Side-chain substitutions in a minibinder against an archaeal Roadblock/LAMTOR2 domain-containing protein

Target sequence: MLQRMLAGLCRLDGVEHAMLLDESCQLIASVGQEGIFAPAEQATQMIHAAQETAHALGLGLVYEVWCEGESRMVVDAVASNRTVVLTGQGGRLARWRHALDRDRQILATTPRM

Starting binder, 67 residues: NNVERVQNLAGSDRGIIVFISRQIVDGELVQTVVEIFVDPQNRAEIRARRSDGVPTDLELDREVLTR

In silico complex, binder last:
């Protein structure tokens, strides 16, 4: 079930990989385009950097992060124990965020088994 | 080194990182959107906006972020 949901996210224009991380930032599942491997380490570094910045500024808990330049990464803490990461190039950020918003409850609550 | 980390994650010497955080302020949930802009001169600018409309003057020293 989760694999099919991640595969659906990979059909968004510009998405090259979709990943699901647990509360310890460990990879639970990933789906990606052939020849491109999952950038879990880069996603973890971005999550930690955002959390450090939010802590230093007294802003509470970070639940959504995105990075945009020539490439894009979007990180969404859809549940306390589930974080979805989308990476790629091109497409539209707004469409990626909309898809995550629409599917948030399903992504957060779908049984792992 | 923070500027260099942002540039590496964005895949370019120019980019933006945005994050959204949540906290409880006086019993109310407040979200803050933080934008970090990075340019080729290794400079960084940070902006923050609160969901409750309270003006924020949260500013990092831009030169600390560019080192």
């Amino acid at each position: 079930m989760l694999q099919r949901m991640l595969a659906g996210l990979c059909r968004l224009d510009g998405v090259e990989h979709a990943m699901l991380l647990d509360e310890s930032c460990q990879l639970i599942a990933s789906v990606g385009q052939e020849g491109i491997f999952a950038p879990a380490e880069q996603a973890t570094q971005m999550i930690h950097a955002a959390q450090e910045t939010a802590h230093a500024l007294g802003l509470g808990l970070v639940y959504e992060v995105w990075c945009e330049g020539e490439s894009r990464m979007v990180v969404d803490a859809v549940a306390s124990n589930r974080t979805v990461v989308l990476t790629g190039q091109g497409g539209r950020l707004a469409r990626w965020r909309h898809a995550l918003d629409r599917d948030r409850q399903i992504l957060a609550t779908t049984p792992r088994m | 080194n923070n500027v260099e980390r942002v540039q590496n994650l964005a895949g370019s010497d120019r980019g933006i990182i945005v994050f959204i955080s949540r906290q409880i302020v006086d019993g109310e949930l407040v979200q803050t959107v933080v934008e970090i802009f990075v340019d080729p001169q290794n400079r960084a600018e940070i902006r923050a906006r609160r969901s409750d409309g309270v003006p924020t003057d949260l500013e990092l020293d831009r030169e600390v972020l560019t080192r």

The site combines an exposed target strand, Leu61 to Glu68, with a helical face running from Gln42 to Leu57 and the adjoining loops. The binder's first strand pairs with the target strand through backbone hydrogen bonds. All structures and binding effects here are computed predictions, not laboratory measurements.

Binder Ser21, in the first strand, touches target Leu59 and Val62 and hydrogen-bonds to the Leu59 backbone. Would p.Ser21Tyr bind better or worse than the starting design?

Prediction: Better, so it becomes the incumbent, the design on which subsequent variants are built. Tyrosine contacts target Ala50, Thr53, Ala54, Leu59, Leu61 and Val62 and hydrogen-bonds to the Ala50 backbone. Its ring probably fills a largely nonpolar pocket between helix and strand.

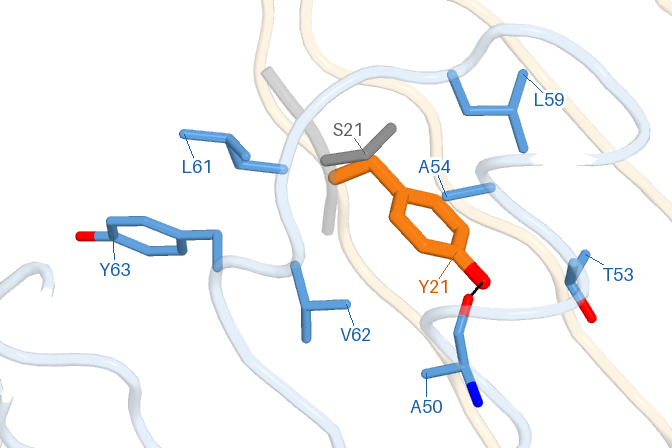
p.Ser21Tyr, old side chain gray and new orange, with target residues including Ala50, Thr53 and Val62 in blue. Throughout, dashed lines are the polar contacts of just the one model drawn; a bond that most other predictions lack is treated as absent in the text.

Binder Val6, in the first helix, has no consistent target contact. Is p.Val6Leu a gain-of-affinity substitution?

Prediction: Yes, modelled affinity improves, and leucine is kept. It makes no consistent contact either, so direct packing does not explain the gain.

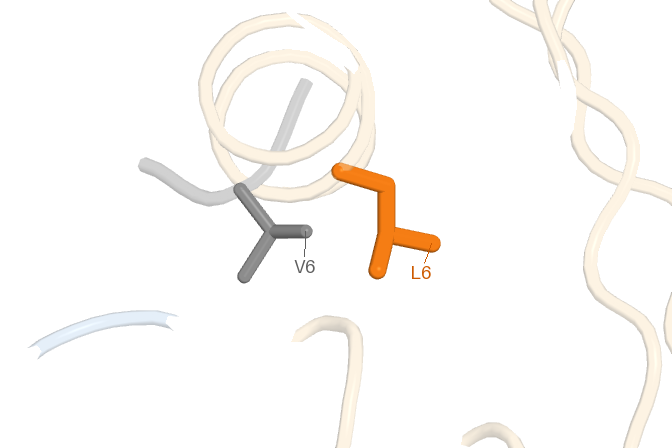
p.Val6Leu, with no target residue near enough to draw.

Binder Ile20 lies against target Tyr63 and Glu64 and pairs with their backbone. In which direction does p.Ile20Val move binding, if at all?

Prediction: Downward, so isoleucine stays. Valine keeps those interactions and also touches target Trp66, leaving no obvious cause for the decline.

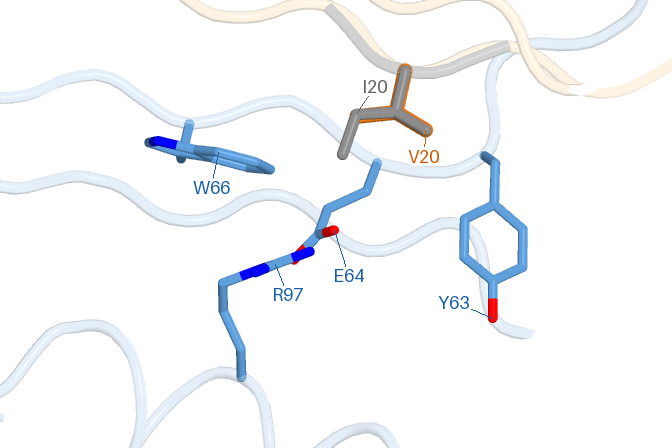
p.Ile20Val beside target Tyr63, Glu64 and Trp66.

Binder Leu9, in the first helix, rests on target Gln45 and Met46. What is the effect of p.Leu9Ile?

Prediction: Negative, and the incumbent stands. Isoleucine keeps both contacts and adds a backbone hydrogen bond to target Gln42. Binder Ile17 loses touch with target Met46, which may indicate disturbed packing nearby.

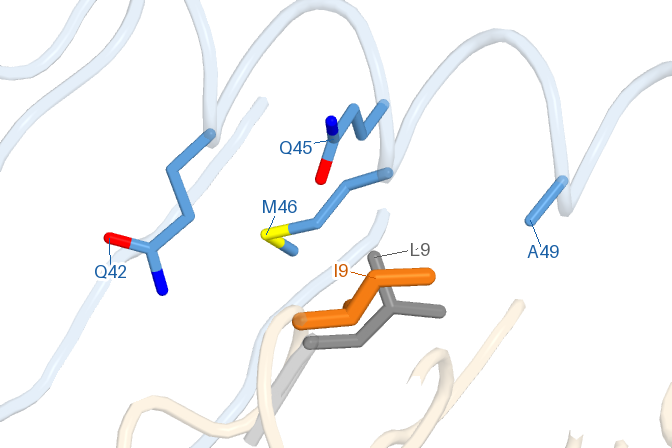
p.Leu9Ile beside target Gln42, Gln45 and Met46.

Binder Ser12, in a loop, touches target Gly69, while binder Tyr21 occupies the pocket. Is binding lower or higher after p.Ser12Gly + p.Tyr21Phe?

Prediction: Neither; it is essentially the same, and the pair is not kept. Glycine gives up the loop contact, and phenylalanine retains the pocket contacts without the hydrogen bond. Both lost interactions may be dispensable, though opposing effects could cancel.

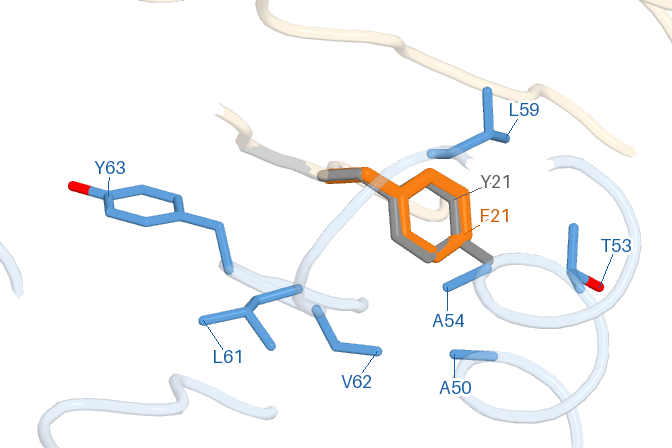
p.Tyr21Phe among target Ala50, Thr53, Leu59 and Val62.

Binder Leu9 meets target Gln45 and Met46, and binder Asp61, in the second helix, meets target Leu57. Should we expect p.Leu9Phe + p.Asp61Asn to boost binding?

Prediction: No, expect a decline; neither is retained. Asparagine still touches target Leu57, but phenylalanine lies on a different patch, including target Pro39, Met73 and Thr87. The salt bridge from binder Arg5 to target Glu52 disappears. The ring may be too bulky for leucine's place, but either substitution could be responsible.

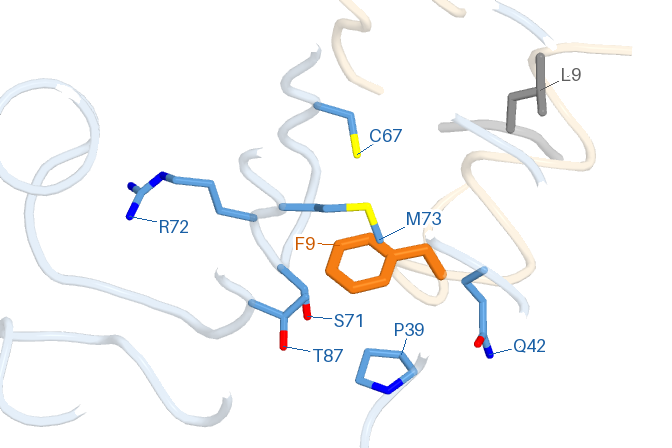
p.Leu9Phe near target Pro39, Gln42, Met73 and Thr87.

Binder Ser12 touches target Gly69, and binder Phe19, in the first strand, contacts target Ala49, Ala50, Thr53 and Val65. Would p.Ser12Leu + p.Phe19Ser bind better or worse than the incumbent?

Prediction: Worse, and both are dropped. Leucine reaches target Glu68, while the new serine only grazes target Glu64 and Val65. Losing the ring's packing is a plausible cause, though this pair does not isolate it.

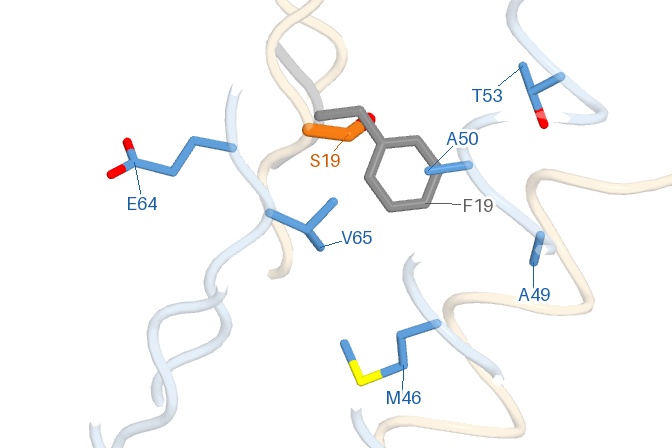
p.Phe19Ser near target Ala49, Ala50, Thr53 and Val65.

Is p.Ser12Tyr, replacing the loop serine that touches target Gly69, a gain-of-affinity substitution?

Prediction: No, it reduces modelled affinity, so serine stays. Tyrosine contacts target Cys67, Glu68, Gly69 and Ser71 and hydrogen-bonds to the Glu68 backbone. However, binder Ile16 loses its packing against target Trp66 and Glu68, suggesting that the new contacts come at a neighbor's expense.

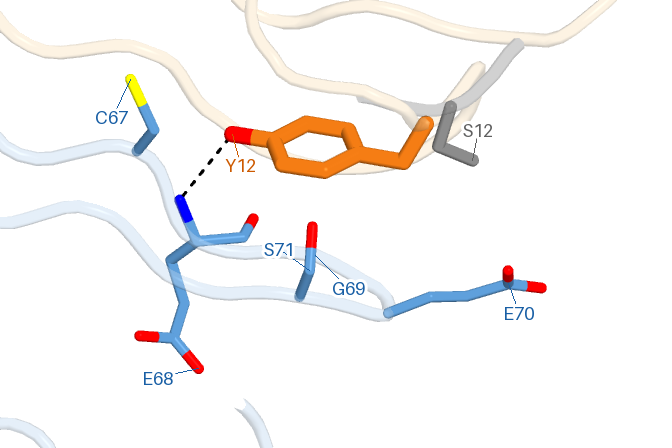
p.Ser12Tyr beside target Cys67 through Ser71.

Binder Val64, in the second helix, leans on target Glu52. Which way, if any, does binding move with p.Val64His?

Prediction: Downward, so valine remains. Histidine keeps the contact and adds a hydrogen bond to target Glu52. That bond may not repay the cost of stripping water from two polar groups.

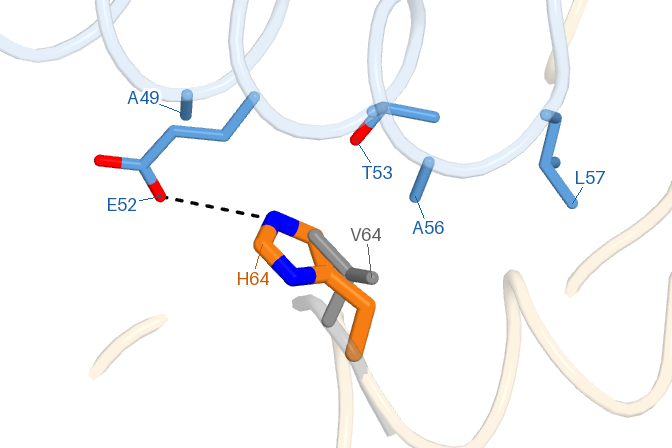
p.Val64His near target Glu52, Thr53 and Ala56.

Binder Tyr21 spans the pocket from target Ala50 to Val62. Is binding lower or higher after p.Tyr21Arg?

Prediction: Much lower, and tyrosine stays. Arginine hydrogen-bonds to the backbone of target Leu59, but the pocket packing is lost and the binder shifts position. A charged group probably suits this nonpolar hollow poorly.

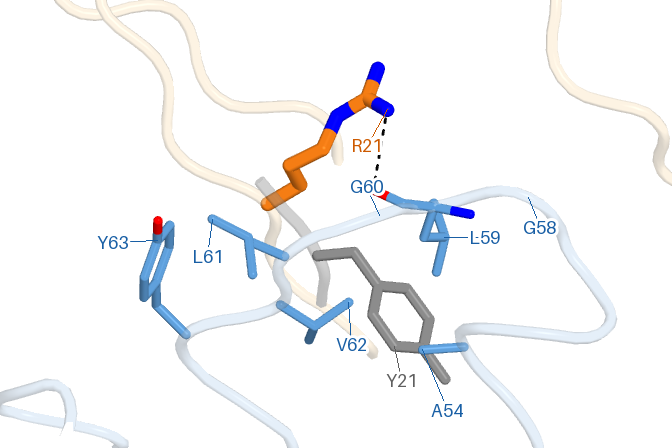
p.Tyr21Arg near target Ala54, Leu59 and Val62.

Binder Tyr21 also hydrogen-bonds to the backbone of target Ala50. Should we expect p.Tyr21Phe alone to boost binding?

Prediction: No, expect about the same, and the incumbent holds. Phenylalanine touches the same pocket residues without that bond, implying that the ring matters more than the hydroxyl.

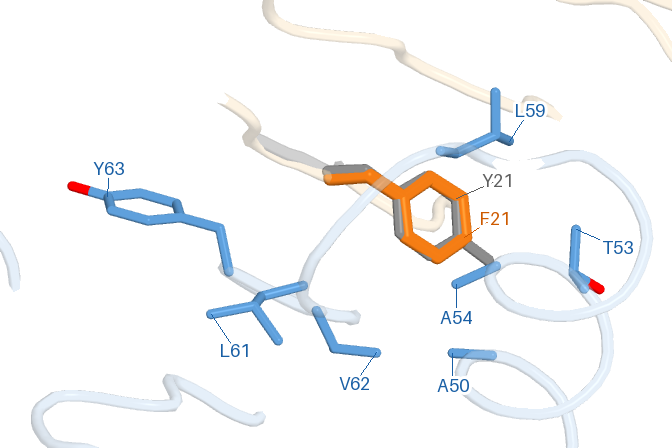
p.Tyr21Phe among target Ala50, Ala54, Leu61 and Val62.

Binder Phe19 bridges target Ala49, Ala50 and Thr53 in the helix and Val65 in the strand. Would p.Phe19Val bind better or worse than the incumbent?

Prediction: Far worse, so phenylalanine remains. Valine contacts only target Val65. Being hydrophobic is apparently insufficient here without the reach to meet the helix.

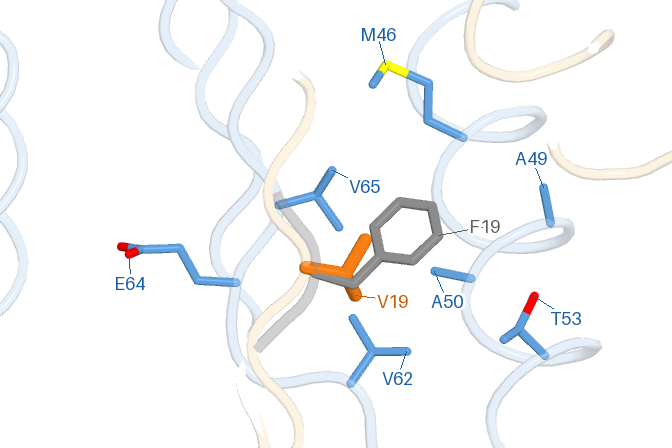
p.Phe19Val near target Ala49, Ala50, Thr53 and Val65.

Binder Gly15, in the first strand, brushes target Glu68 and Gly69, and binder Asp61 sits against target Leu57. What is the effect of p.Gly15Ala + p.Asp61Leu?

Prediction: Positive, and this is the new incumbent. Both positions keep their partners, while the first helix's contacts change: binder Asn2 gains a hydrogen bond to target Glu52 as binder Arg5 loses its salt bridge, and binder Leu6 meets target Met46. Leucine may suit nonpolar target Leu57 better than aspartate does, and alanine may steady the backbone, but neither can be credited alone.

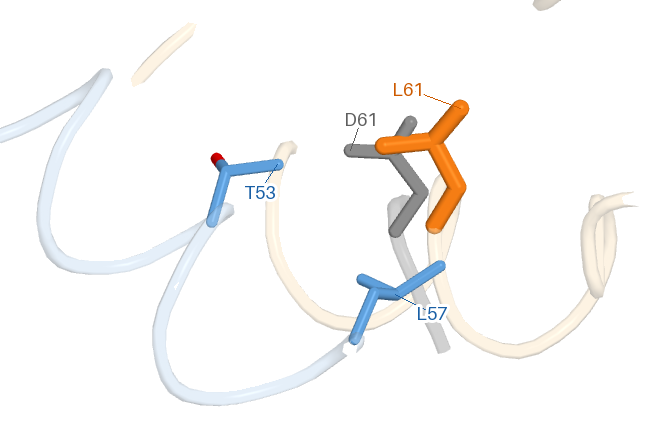
p.Asp61Leu beside target Thr53 and Leu57.

Binder Gln23 touches target Leu59 and Gly60 and hydrogen-bonds to the target backbone at Gly58 and Leu59. In which direction, if any, does p.Gln23Ser move binding?

Prediction: There is no clear change, so glutamine stays. Serine only skims target Leu59 and Gly60, suggesting that the lost bonds contribute little overall.

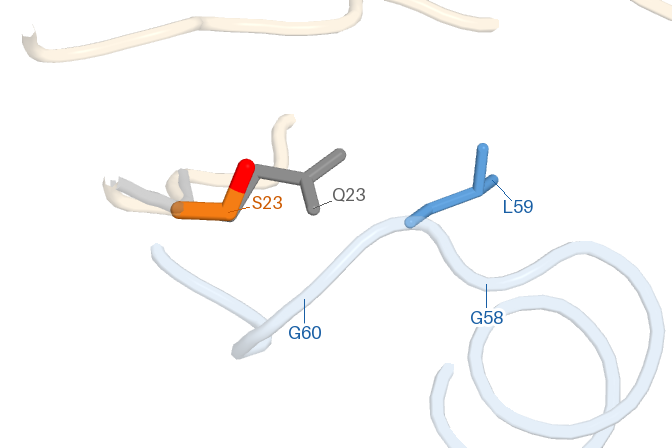
p.Gln23Ser beside target Gly58, Leu59 and Gly60.

In the present incumbent, binder Leu9 contacts target Gln42 and Met46. Is binding lower or higher after p.Leu9Ile?

Prediction: Higher, and isoleucine is adopted. It keeps both contacts and adds target Cys67 and Met73, while binder Ala10 gains target Cys67 and Glu68. The same substitution was unfavorable before p.Gly15Ala + p.Asp61Leu, which may have reseated the helix so that isoleucine's branched shape fits.

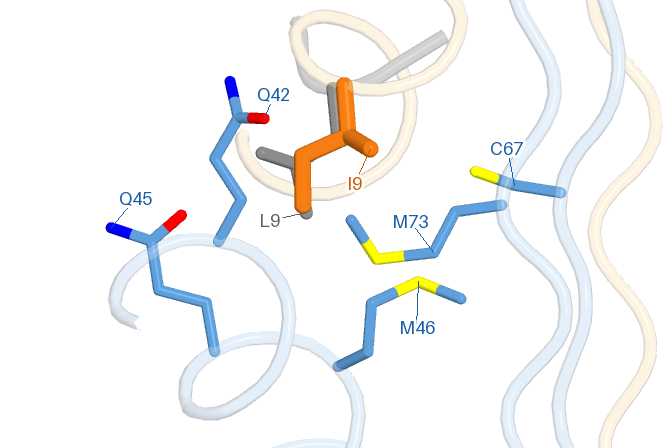
p.Leu9Ile among target Gln42, Met46, Cys67 and Met73.

Binder Ile9 nestles among target Gln42, Met46, Cys67 and Met73. Should we expect p.Ile9Arg to boost binding?

Prediction: No, expect a decline; isoleucine stays. Arginine retains target Gln42 and Cys67 but loses both methionines, probably because its charge matches their nonpolar surface poorly.

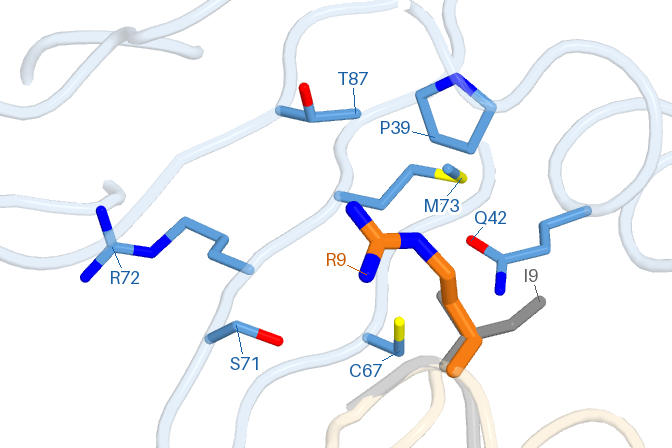
p.Ile9Arg near target Gln42, Cys67 and Met73.

The best design overall carries p.Val6Leu + p.Leu9Ile + p.Gly15Ala + p.Ser21Tyr + p.Asp61Leu. It is predicted to bind far better than the start, with a confidently modelled interface.

Final binder: NNVERLQNIAGSDRAIIVFIYRQIVDGELVQTVVEIFVDPQNRAEIRARRSDGVPTDLELLREVLTR

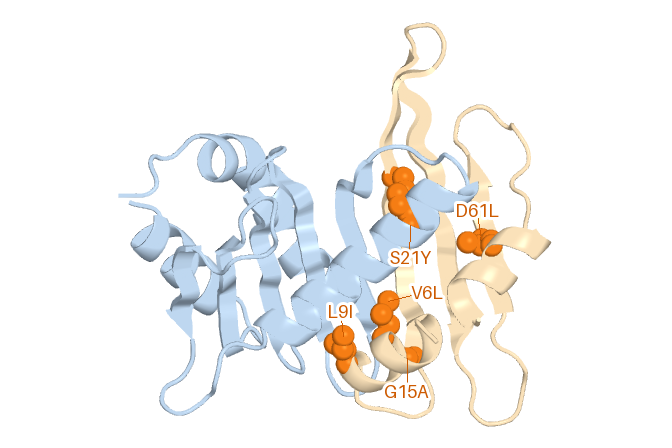
The final complex, target pale blue and binder pale orange, with side chains that differ from the start as orange spheres.

Against this target, the predictions favor a binder strand paired with target Leu61 to Glu68 and carrying aromatic rings that reach the target helix: phenylalanine at binder position 19, and tyrosine or phenylalanine at 21. Between them, isoleucine is preferred to valine. They also favor leucine at binder position 6, alanine at 15 together with leucine at 61, and, in that setting, isoleucine at 9 against target Met46 and Met73. Binder position 23 accepts glutamine or serine.

The predictions argue against small side chains at binder positions 19 and 21, arginine at 9 or 21, tyrosine at 12 and histidine at 64. Well-fitted nonpolar packing appears to count for more here than additional side-chain hydrogen bonds.